# Designing a nanobody against phosphoglycerate mutase

An aspartate at the end of a helix, offering both its charged side chain and its backbone for hydrogen bonds, marks this site on the 2,3-diphosphoglycerate-dependent phosphoglycerate mutase of Lactobacillales. Every structure here is predicted, and every binding outcome is inferred from those predictions rather than measured.

Target: MKKWYLMRHGQTDYNRRRCFYGSHDVSINEQGQKDAKQLQLLMQEYPVDVIYTSCLKRTQETAQLAYPDRQIQSIGDFDERGFGQWEGLTADEIQAAFPEVWQAWLGAPFEVTPPEAEVFSDFQARVWTATDCLLDSADESMALVAHLGVLRLIYQHLVDGEAVFWNIDVPQGRVLLLEERDQTWQATLL

Starting nanobody: QVQLQESGGGLVQPGGSLRLSCAASGFTLSDYSMSWVRQAPGEGREWVSYITKSRDRTYYADSVKGRFTIARDNVKNTLYLLMDSLKSDDTAVYYCARSTFQLIDHRLHLIPDVWGQGTQVTVSS

Predicted starting complex, target first:
């Protein structure tokens, strides 16, 4: 019976400005620090065996604030999808600079790859493989501080493979609890 | 004593099929993730396929995807590799391995801890 506590990193200025980004290694902002301390308070009731992050510092900073006295282990396969030349740009800036690929991407976001970005199916494969590797660990409970795209893929893989990717949400400062019982996973937003 | 014993190798023509077996003793196969690894003459070992202990998810190297199937029978404590549409490039010694995933330098690695002795597969026209 496994318990996985999924958390999104705290807010960054790219989130505040509604920029696309994944591989740009930006820090959490002042609101992001408050998000992480909200996670700390919430997770006091939910002890975990191990704490994971991605290798991007916004997840590490969030986890360090949420778990100030704990060791944290980073997994590169949980890094956010790289967005290539769209990194740091808003939707309006992308539309202006890349009008044709932007329009194509809006029609088929999982099949059209932004310029120099990670192919979505490669992103999906590395997250799902890492998820399966962690399922084989002996740990009964874990915390993961990662990125919205990563958390959406984990949810689809474990809970509901037919869930619409864009409808899956883990708000900053909140925790998505996944629990396995009798080979079935259930999700609860804490 | 923990052991893995492969069988079922042999000489086969291109396009042919083989089923490899790996009998496990001294441990319960369903408690571990299991893999097949091959080594062609003069080359290093190449990962072929993996089956997780949880949910029996299967993974394959691109070179064999669609042609090979990993399976296990937990009652017989036996791992299988079903190989179809064999090519000359599939000629190798095939090993089954008991494996664990370890986090090393921020990457998850499949680390074998028990190996079988291997079985030769030769694909020749």
């Amino acid at each position: 019976m496994k318990k996985w506590y999924l958390m999104r990193h705290g807010q960054t200025d790219y989130n505040r400005r509604r920029c696309f980004y994944g591989s740009h290694d930006v820090s959490i902002n002042e609101q992001g620090q408050k998000d992480a301390k909200q996670l700390q308070l919430l997770m006091q009731e939910y002890p975990v065996d191990v704490i994971y992050t991605s290798c991007l510092k916004r997840t590490q900073e969030t986890a360090q604030l949420a778990y100030p006295d704990r060791q944290i282990q980073s997994i590169g396969d949980f890094d956010e999808r790289g967005f290539g030349q769209w990194e740091g740009l808003t939707a309006d800036e992308i539309q202006a600079a890349f009008p044709e690929v932007w329009q194509a991407w809006l029609g088929a976001p999982f099949e059209v790859t932004p310029p120099e970005a990670e192919v979505f199916s490669d992103f999906q494969a590395r997250v799902w493989t890492a998820t399966d590797c962690l399922l084989d660990s002996a740990d009964e409970s874990m915390a993961l501080v990662a990125h919205l795209g990563v958390l959406r893929l984990i949810y689809q893989h474990l809970v509901d493979g037919e869930a619409v990717f864009w409808n899956i949400d883990v708000p900053q400062g909140r925790v998505l609890l996944l629990e396995e019982r009798d080979q079935t996973w259930q999700a609860t937003l804490l | 004593q923990v052991q893995l014993q492969e069988s079922g190798g042999g000489l086969v023509q291109p396009g042919g099929s083989l089923r490899l077996s790996c009998a496990a003793s001294g441990f319960t196969l369903s408690d571990y993730s299991m893999s097949w690894v091959r080594q062609a003459p003069g080359e290093g070992r190449e990962w072929v396929s993996y089956i997780t202990k949880s949910r029996d998810r299967t993974y394959y190297a691109d070179s064999v995807k669609g042609r090979f199937t990993i399976a296990r029978d937990n009652v017989k404590n036996t791992l299988y590799l079903l190989m179809d549409s064999l090519k000359s490039d599939d000629t190798a010694v095939y090993y089954c391995a008991r494996s664990t995933f370890q986090l090393i330098d921020h990457r998850l690695h499949l680390i074998p801890d028990v190996w079988g002795q291997g079985t030769q597969v030769t694909v020749s026209s």

Numbering runs sequentially along each chain, which makes that aspartate D136. The nanobody meets it with S33 in CDR1 and with K53 and S54 in CDR2, while its R57 and Y59 engage target D132. From CDR3, F101, L103 and L108 cover a mostly nonpolar patch around target I75 and C133, and H106 bonds to the target backbone nearby. Each mutant is built from and compared with the working design, the best nanobody so far.

1. Changing R to K at position 57 and L to T at position 103 makes predicted affinity fall sharply. Originally, R57 forms a salt bridge with target D132, and L103 rests against target Q73 and I75. Lysine keeps the charge but has fewer ways to hydrogen-bond, and threonine offers less nonpolar surface. Either could matter, but the mutant cannot be placed reliably on the target. The starting design stays.

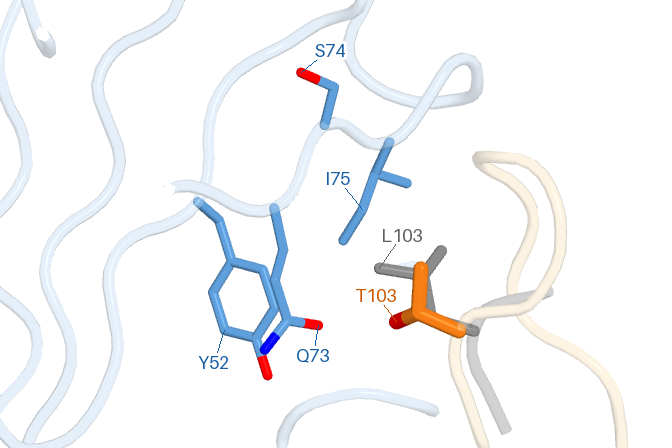
L to T at position 103 beside target Q73 and I75, with the old side chain gray, the new one orange and target residues blue. Each close-up shows one of several predicted models, with close polar atoms joined by dashes; the text follows the consensus of the predictions, so the two can differ.

2. With S to D at position 33 and S to I at position 54, the nanobody ranks far worse and is set aside. Both serines donate hydrogen bonds to target D136. The mutant's binding geometry is uncertain, but placing one aspartate near another while removing both hydroxyls plausibly suits this acidic spot poorly.

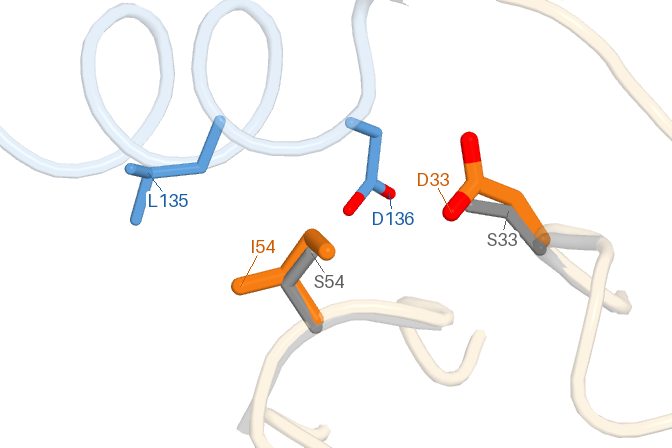
S to D at position 33 and S to I at position 54, overlaid on the earlier pose near target L135 and D136.

3. Substituting D to G at position 56 and H to N at position 106 gives a poorer predicted binder, and neither is kept. Position 56 in CDR2 has no lasting contact either way. N106 preserves the hydrogen bonds to the backbone of target S74 and G76 but no longer fits against S74. Losing the ring's surface may outweigh gains elsewhere, including a salt bridge from nanobody R107 to target D77.

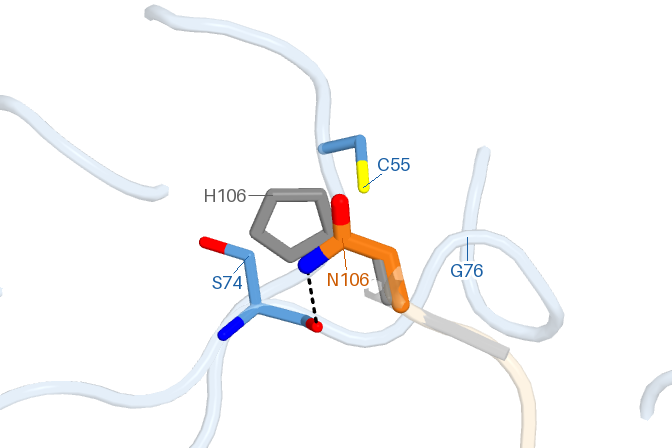
H to N at position 106, with target C55, S74 and G76.

4. The pair R to N at position 55 and R to G at position 57 is computed to be strongly unfavorable and is dropped. R55 only grazes the target, whereas R57 lies against target D132 and H157. No dependable complex emerges, so the lost salt bridge to D132 is only a suspect.

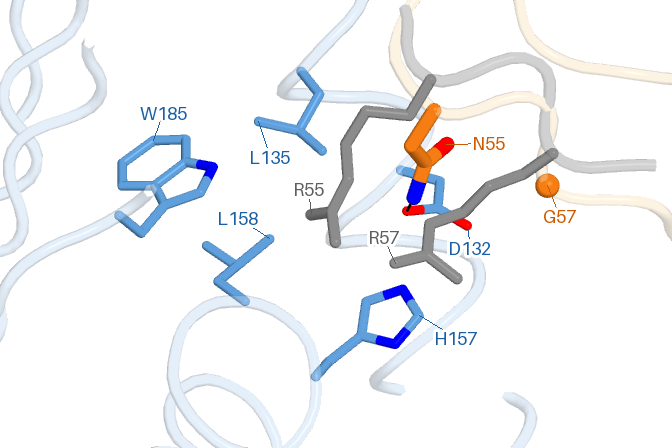
R to N at position 55 and R to G at position 57, near target D132, H157 and L158.

5. After L to I at position 103 and L to N at position 108, computed binding goes down steeply, and both leucines stay. L108 sits among target I75, A130 and C133, where a polar amide would probably be poorly compensated for shedding its water. Isoleucine's different branching may also matter, though there is no trustworthy pose to inspect.

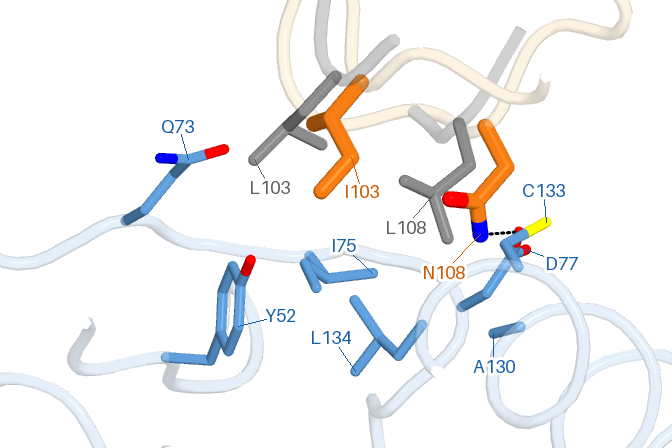
L to I at position 103 and L to N at position 108, with target Q73, I75, A130 and C133.

6. A mutant carrying F to M at position 101 and L to S at position 103 ranks far worse and is discarded. It gives up the ring lying on target C133 and the leucine covering target I75. Its placement is unresolved, which would fit a weakened hydrophobic face on CDR3.

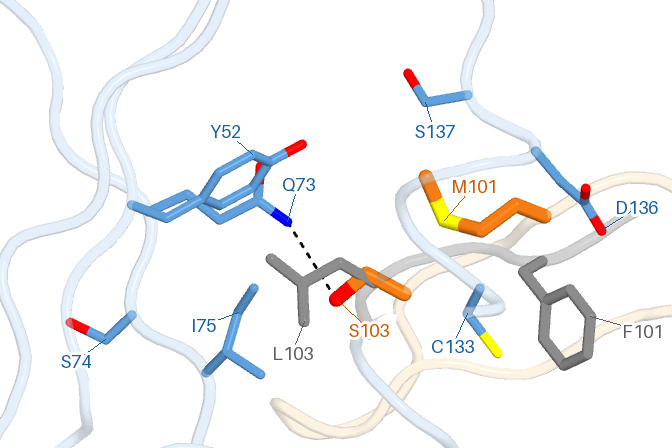
F to M at position 101 and L to S at position 103, near target Q73, I75 and C133.

7. Changing S to A at position 33 and S to Y at position 54 makes predicted affinity rise sharply, and this becomes the working design. Both serine side-chain bonds to target D136 disappear, although the backbone bond from position 54 survives. Y54 lays its ring against target L135, E180 and Q183 and hydrogen-bonds to W185, while nanobody R55 gains a bond to the Q183 backbone. This broader footprint probably helps, but alanine's share cannot be separated out.

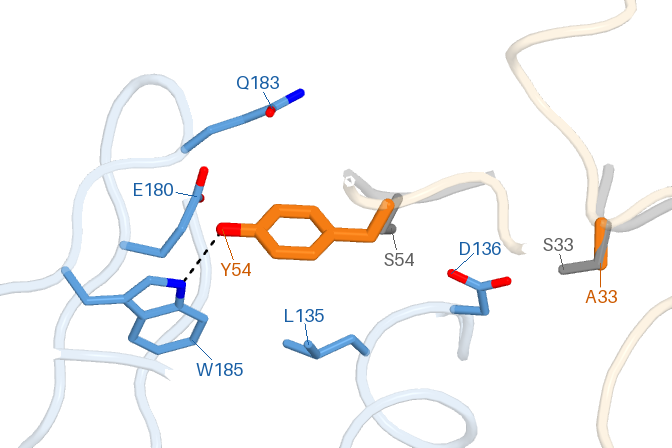
S to A at position 33 and S to Y at position 54, with target L135, D136, E180, Q183 and W185.

8. Combining T to R at position 52 with L to Y at position 108 yields a much poorer predicted binder, which is not kept. Where threonine simply touches target D136, R52 adds a salt bridge, but neighboring K53 loses its bond to the D136 backbone. Y108 trades target A130 for I75. The larger side chains may disturb the fit more than the new charge pair can repay.

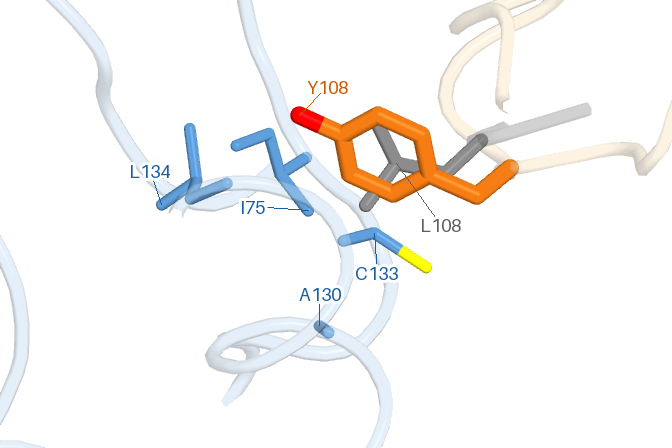
L to Y at position 108, among target I75, A130, C133 and L134.

9. Computed binding goes down with Y to F at position 54 and R to Y at position 55, so the working design stands. Lacking the hydroxyl, F54 keeps target L135 but loses E180, Q183 and the bond to W185. Y55 makes its own bond to target W185, which apparently does not replace the earlier arrangement.

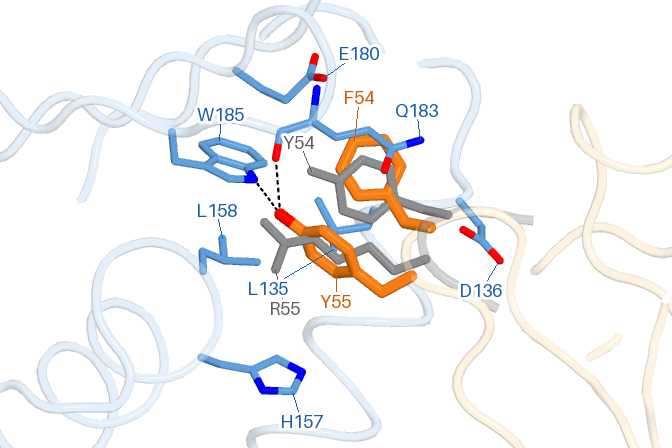
Y to F at position 54 and R to Y at position 55, near target L135, E180, Q183 and W185.

10. With A to S at position 33 and I to E at position 104, predicted affinity falls a long way, and both are rejected. Serine restores its hydrogen bond to target D136, yet nanobody K53 loses its own bonds there, so the two may compete. Position 104 in CDR3 has no persistent contact before or after, though a new negative charge could be costly near an acidic site.

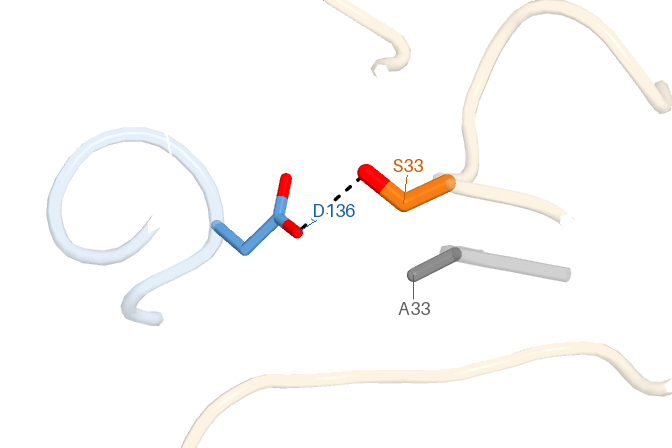
A to S at position 33, beside target D136.

11. The pair D to G at position 56 and Q to P at position 102 is computed to be favorable, and both join the working design. Neither position touches the target consistently, so contacts do not explain the gain. Glycine may ease a turn in CDR2, and proline may stiffen CDR3. The same glycine appears in mutant 3, which casts suspicion on N106 for that loss.

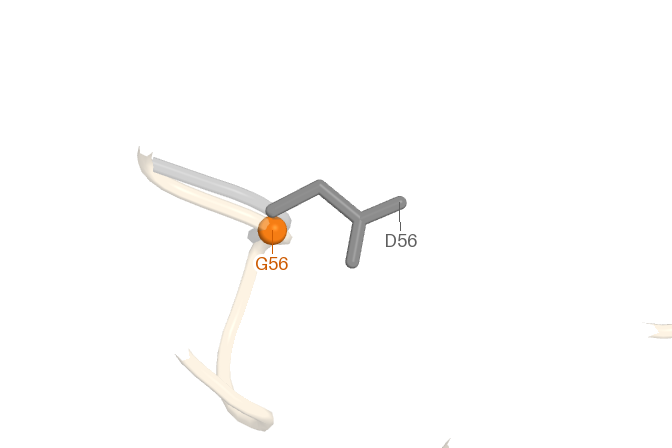
D to G at position 56, with no target residue close enough to be drawn.

12. Substituting R to L at position 55 and Y to K at position 59 ranks worse, and neither carries forward. In the working design, R55 bonds to the backbone of target H157, L158 and Q183, whereas nonpolar leucine merely leans on Q183. K59 bonds to target T129 but gives up tyrosine's hold on D132. Both losses could contribute.

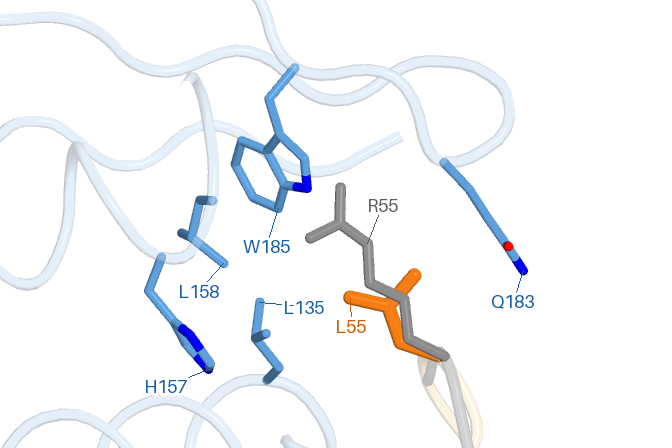
R to L at position 55, with target H157, L158 and Q183.

13. A mutant with Y to H at position 59 and F to Y at position 101 is a far poorer predicted binder and is dropped. H59 still hydrogen-bonds to target D132, but its smaller ring no longer nestles against T129 and D132. Y101 retains target C133 and D136. Lost packing or a poorly accommodated new hydroxyl could be responsible.

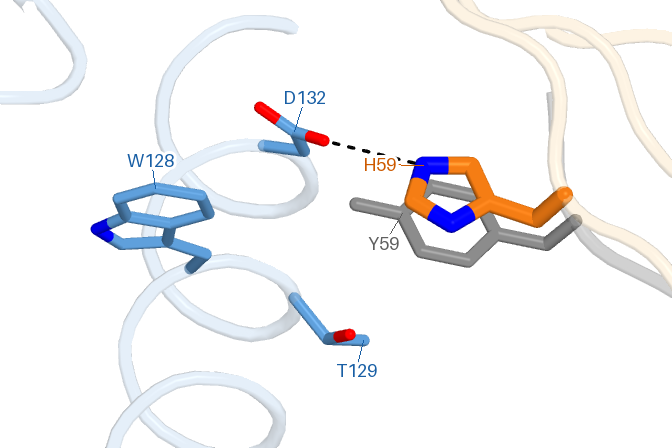
Y to H at position 59, near target W128, T129 and D132.

14. Pairing F to Y at position 101 with L to V at position 103 sends computed binding far down, leaving the working design unchanged. Leucine reaches target Y52, Q73 and I75, while the shorter valine reaches only I75. Y101 again keeps its partners, yet its presence in both this mutant and the previous one suggests that the hydroxyl may carry a cost.

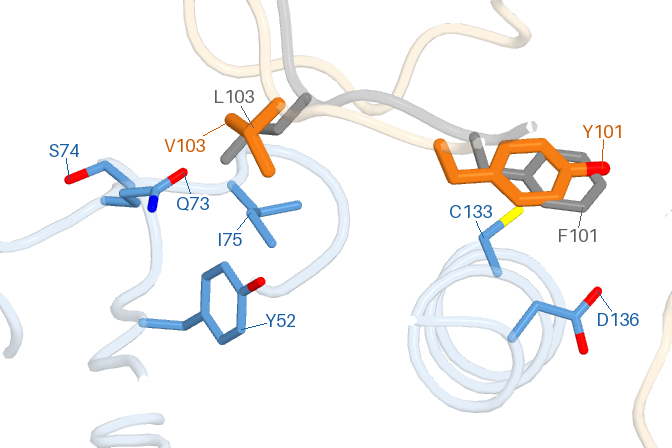
F to Y at position 101 and L to V at position 103, with target Y52, Q73, I75 and C133.

15. Predicted affinity falls steeply after Y to Q at position 54 and H to W at position 106, and both are discarded. Glutamine lacks the ring that sits against target L135 and W185, and tryptophan may be too bulky for histidine's place beside target C55 and S74. Without a convincing modelled complex, both ideas remain tentative.

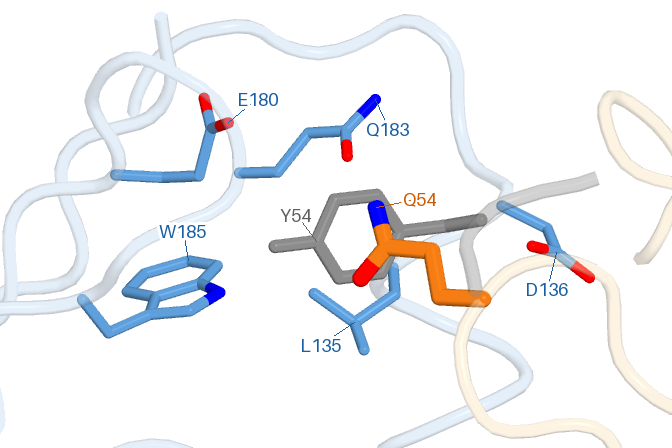
Y to Q at position 54, near target L135, E180, Q183 and W185.

16. With H to R at position 109 and I to V at position 111, the nanobody ranks better and becomes the working design. Neither CDR3 position holds a stable target contact, and nanobody L103 even loses touch with target Y52. The contacts offer no explanation, although loop shape or added positive charge might.

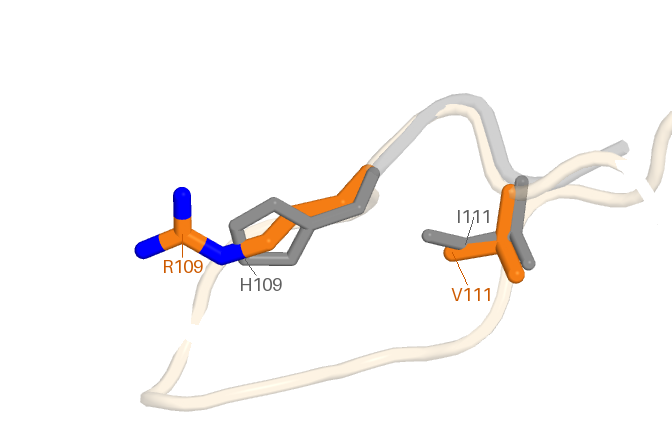
H to R at position 109 and I to V at position 111, with no target residue near enough to show.

17. Changing K to Y at position 53 and F to I at position 101 is computed to be highly unfavorable, so neither is adopted. Y53 keeps its main-chain bond to target D136 but loses the bond lysine makes to that residue's backbone. I101 touches target C133 but no longer D136. Together they seem to loosen the grip on the aspartate.

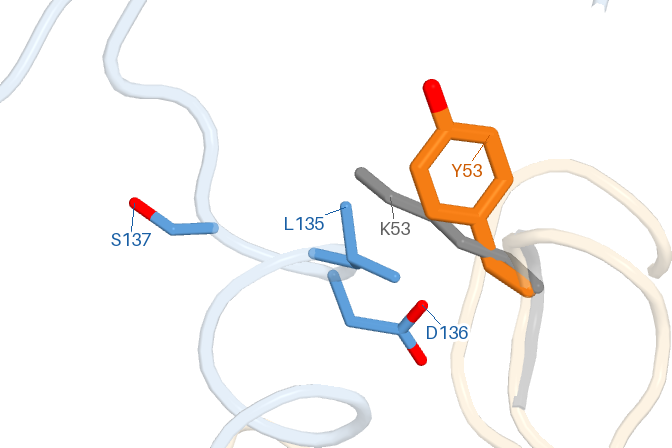
K to Y at position 53, beside target L135, D136 and S137.

18. Computed binding goes down heavily with R to G at position 55 and L to Q at position 108, and the mutant is set aside. Glycine removes the side chain that bonds to the backbone of target Q183. Glutamine puts a polar group where leucine meets target A130, C133 and L134. Either could hurt, but the pose is too uncertain to say.

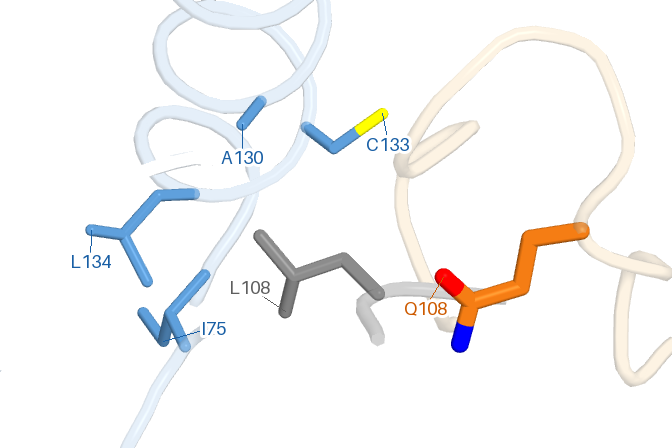
L to Q at position 108, overlaid on the earlier pose near target A130, C133 and L134.

The best design overall is mutant 16, which ranks far better than the start and has a confidently predicted interface. Its new residues are A33, Y54, G56, P102, R109 and V111.

Final nanobody: QVQLQESGGGLVQPGGSLRLSCAASGFTLSDYAMSWVRQAPGEGREWVSYITKYRGRTYYADSVKGRFTIARDNVKNTLYLLMDSLKSDDTAVYYCARSTFPLIDHRLRLVPDVWGQGTQVTVSS

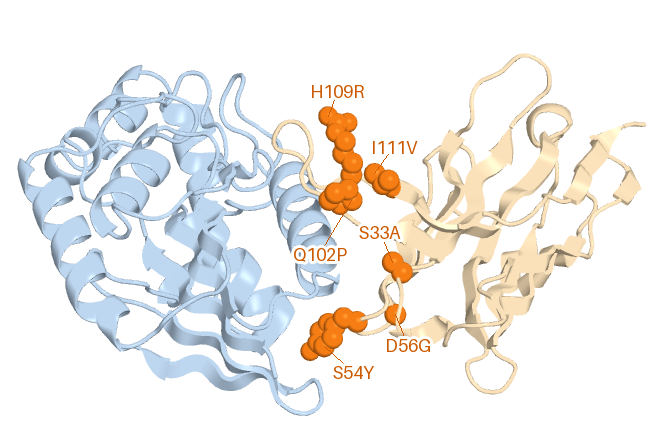
The whole final complex, with the target pale blue, the nanobody pale orange and side chains that differ from the start as orange spheres.

The predictions favor a binder whose CDR2 wraps target D136 with a compact T52, a hydrogen-bonding K53 and the backbone of position 54. They favor tyrosine at 54, with its ring against target L135 and its hydroxyl available to W185. Arginine at 55 reaches the target backbone at Q183, while arginine at 57 and tyrosine at 59 cover target D132. In CDR3, they favor nonpolar F101, L103 and L108 over the target's I75 and C133 patch, and histidine at 106 beside target S74.

Because substitutions come in pairs, these preferences are inferences. The predictions lean against polar or shorter side chains on the hydrophobic patch, extra bulk at 52 or 108, and new acidic residues at 33 or 104. They also disfavor designs that gain a bond to target D136 while giving up those made by nanobody K53.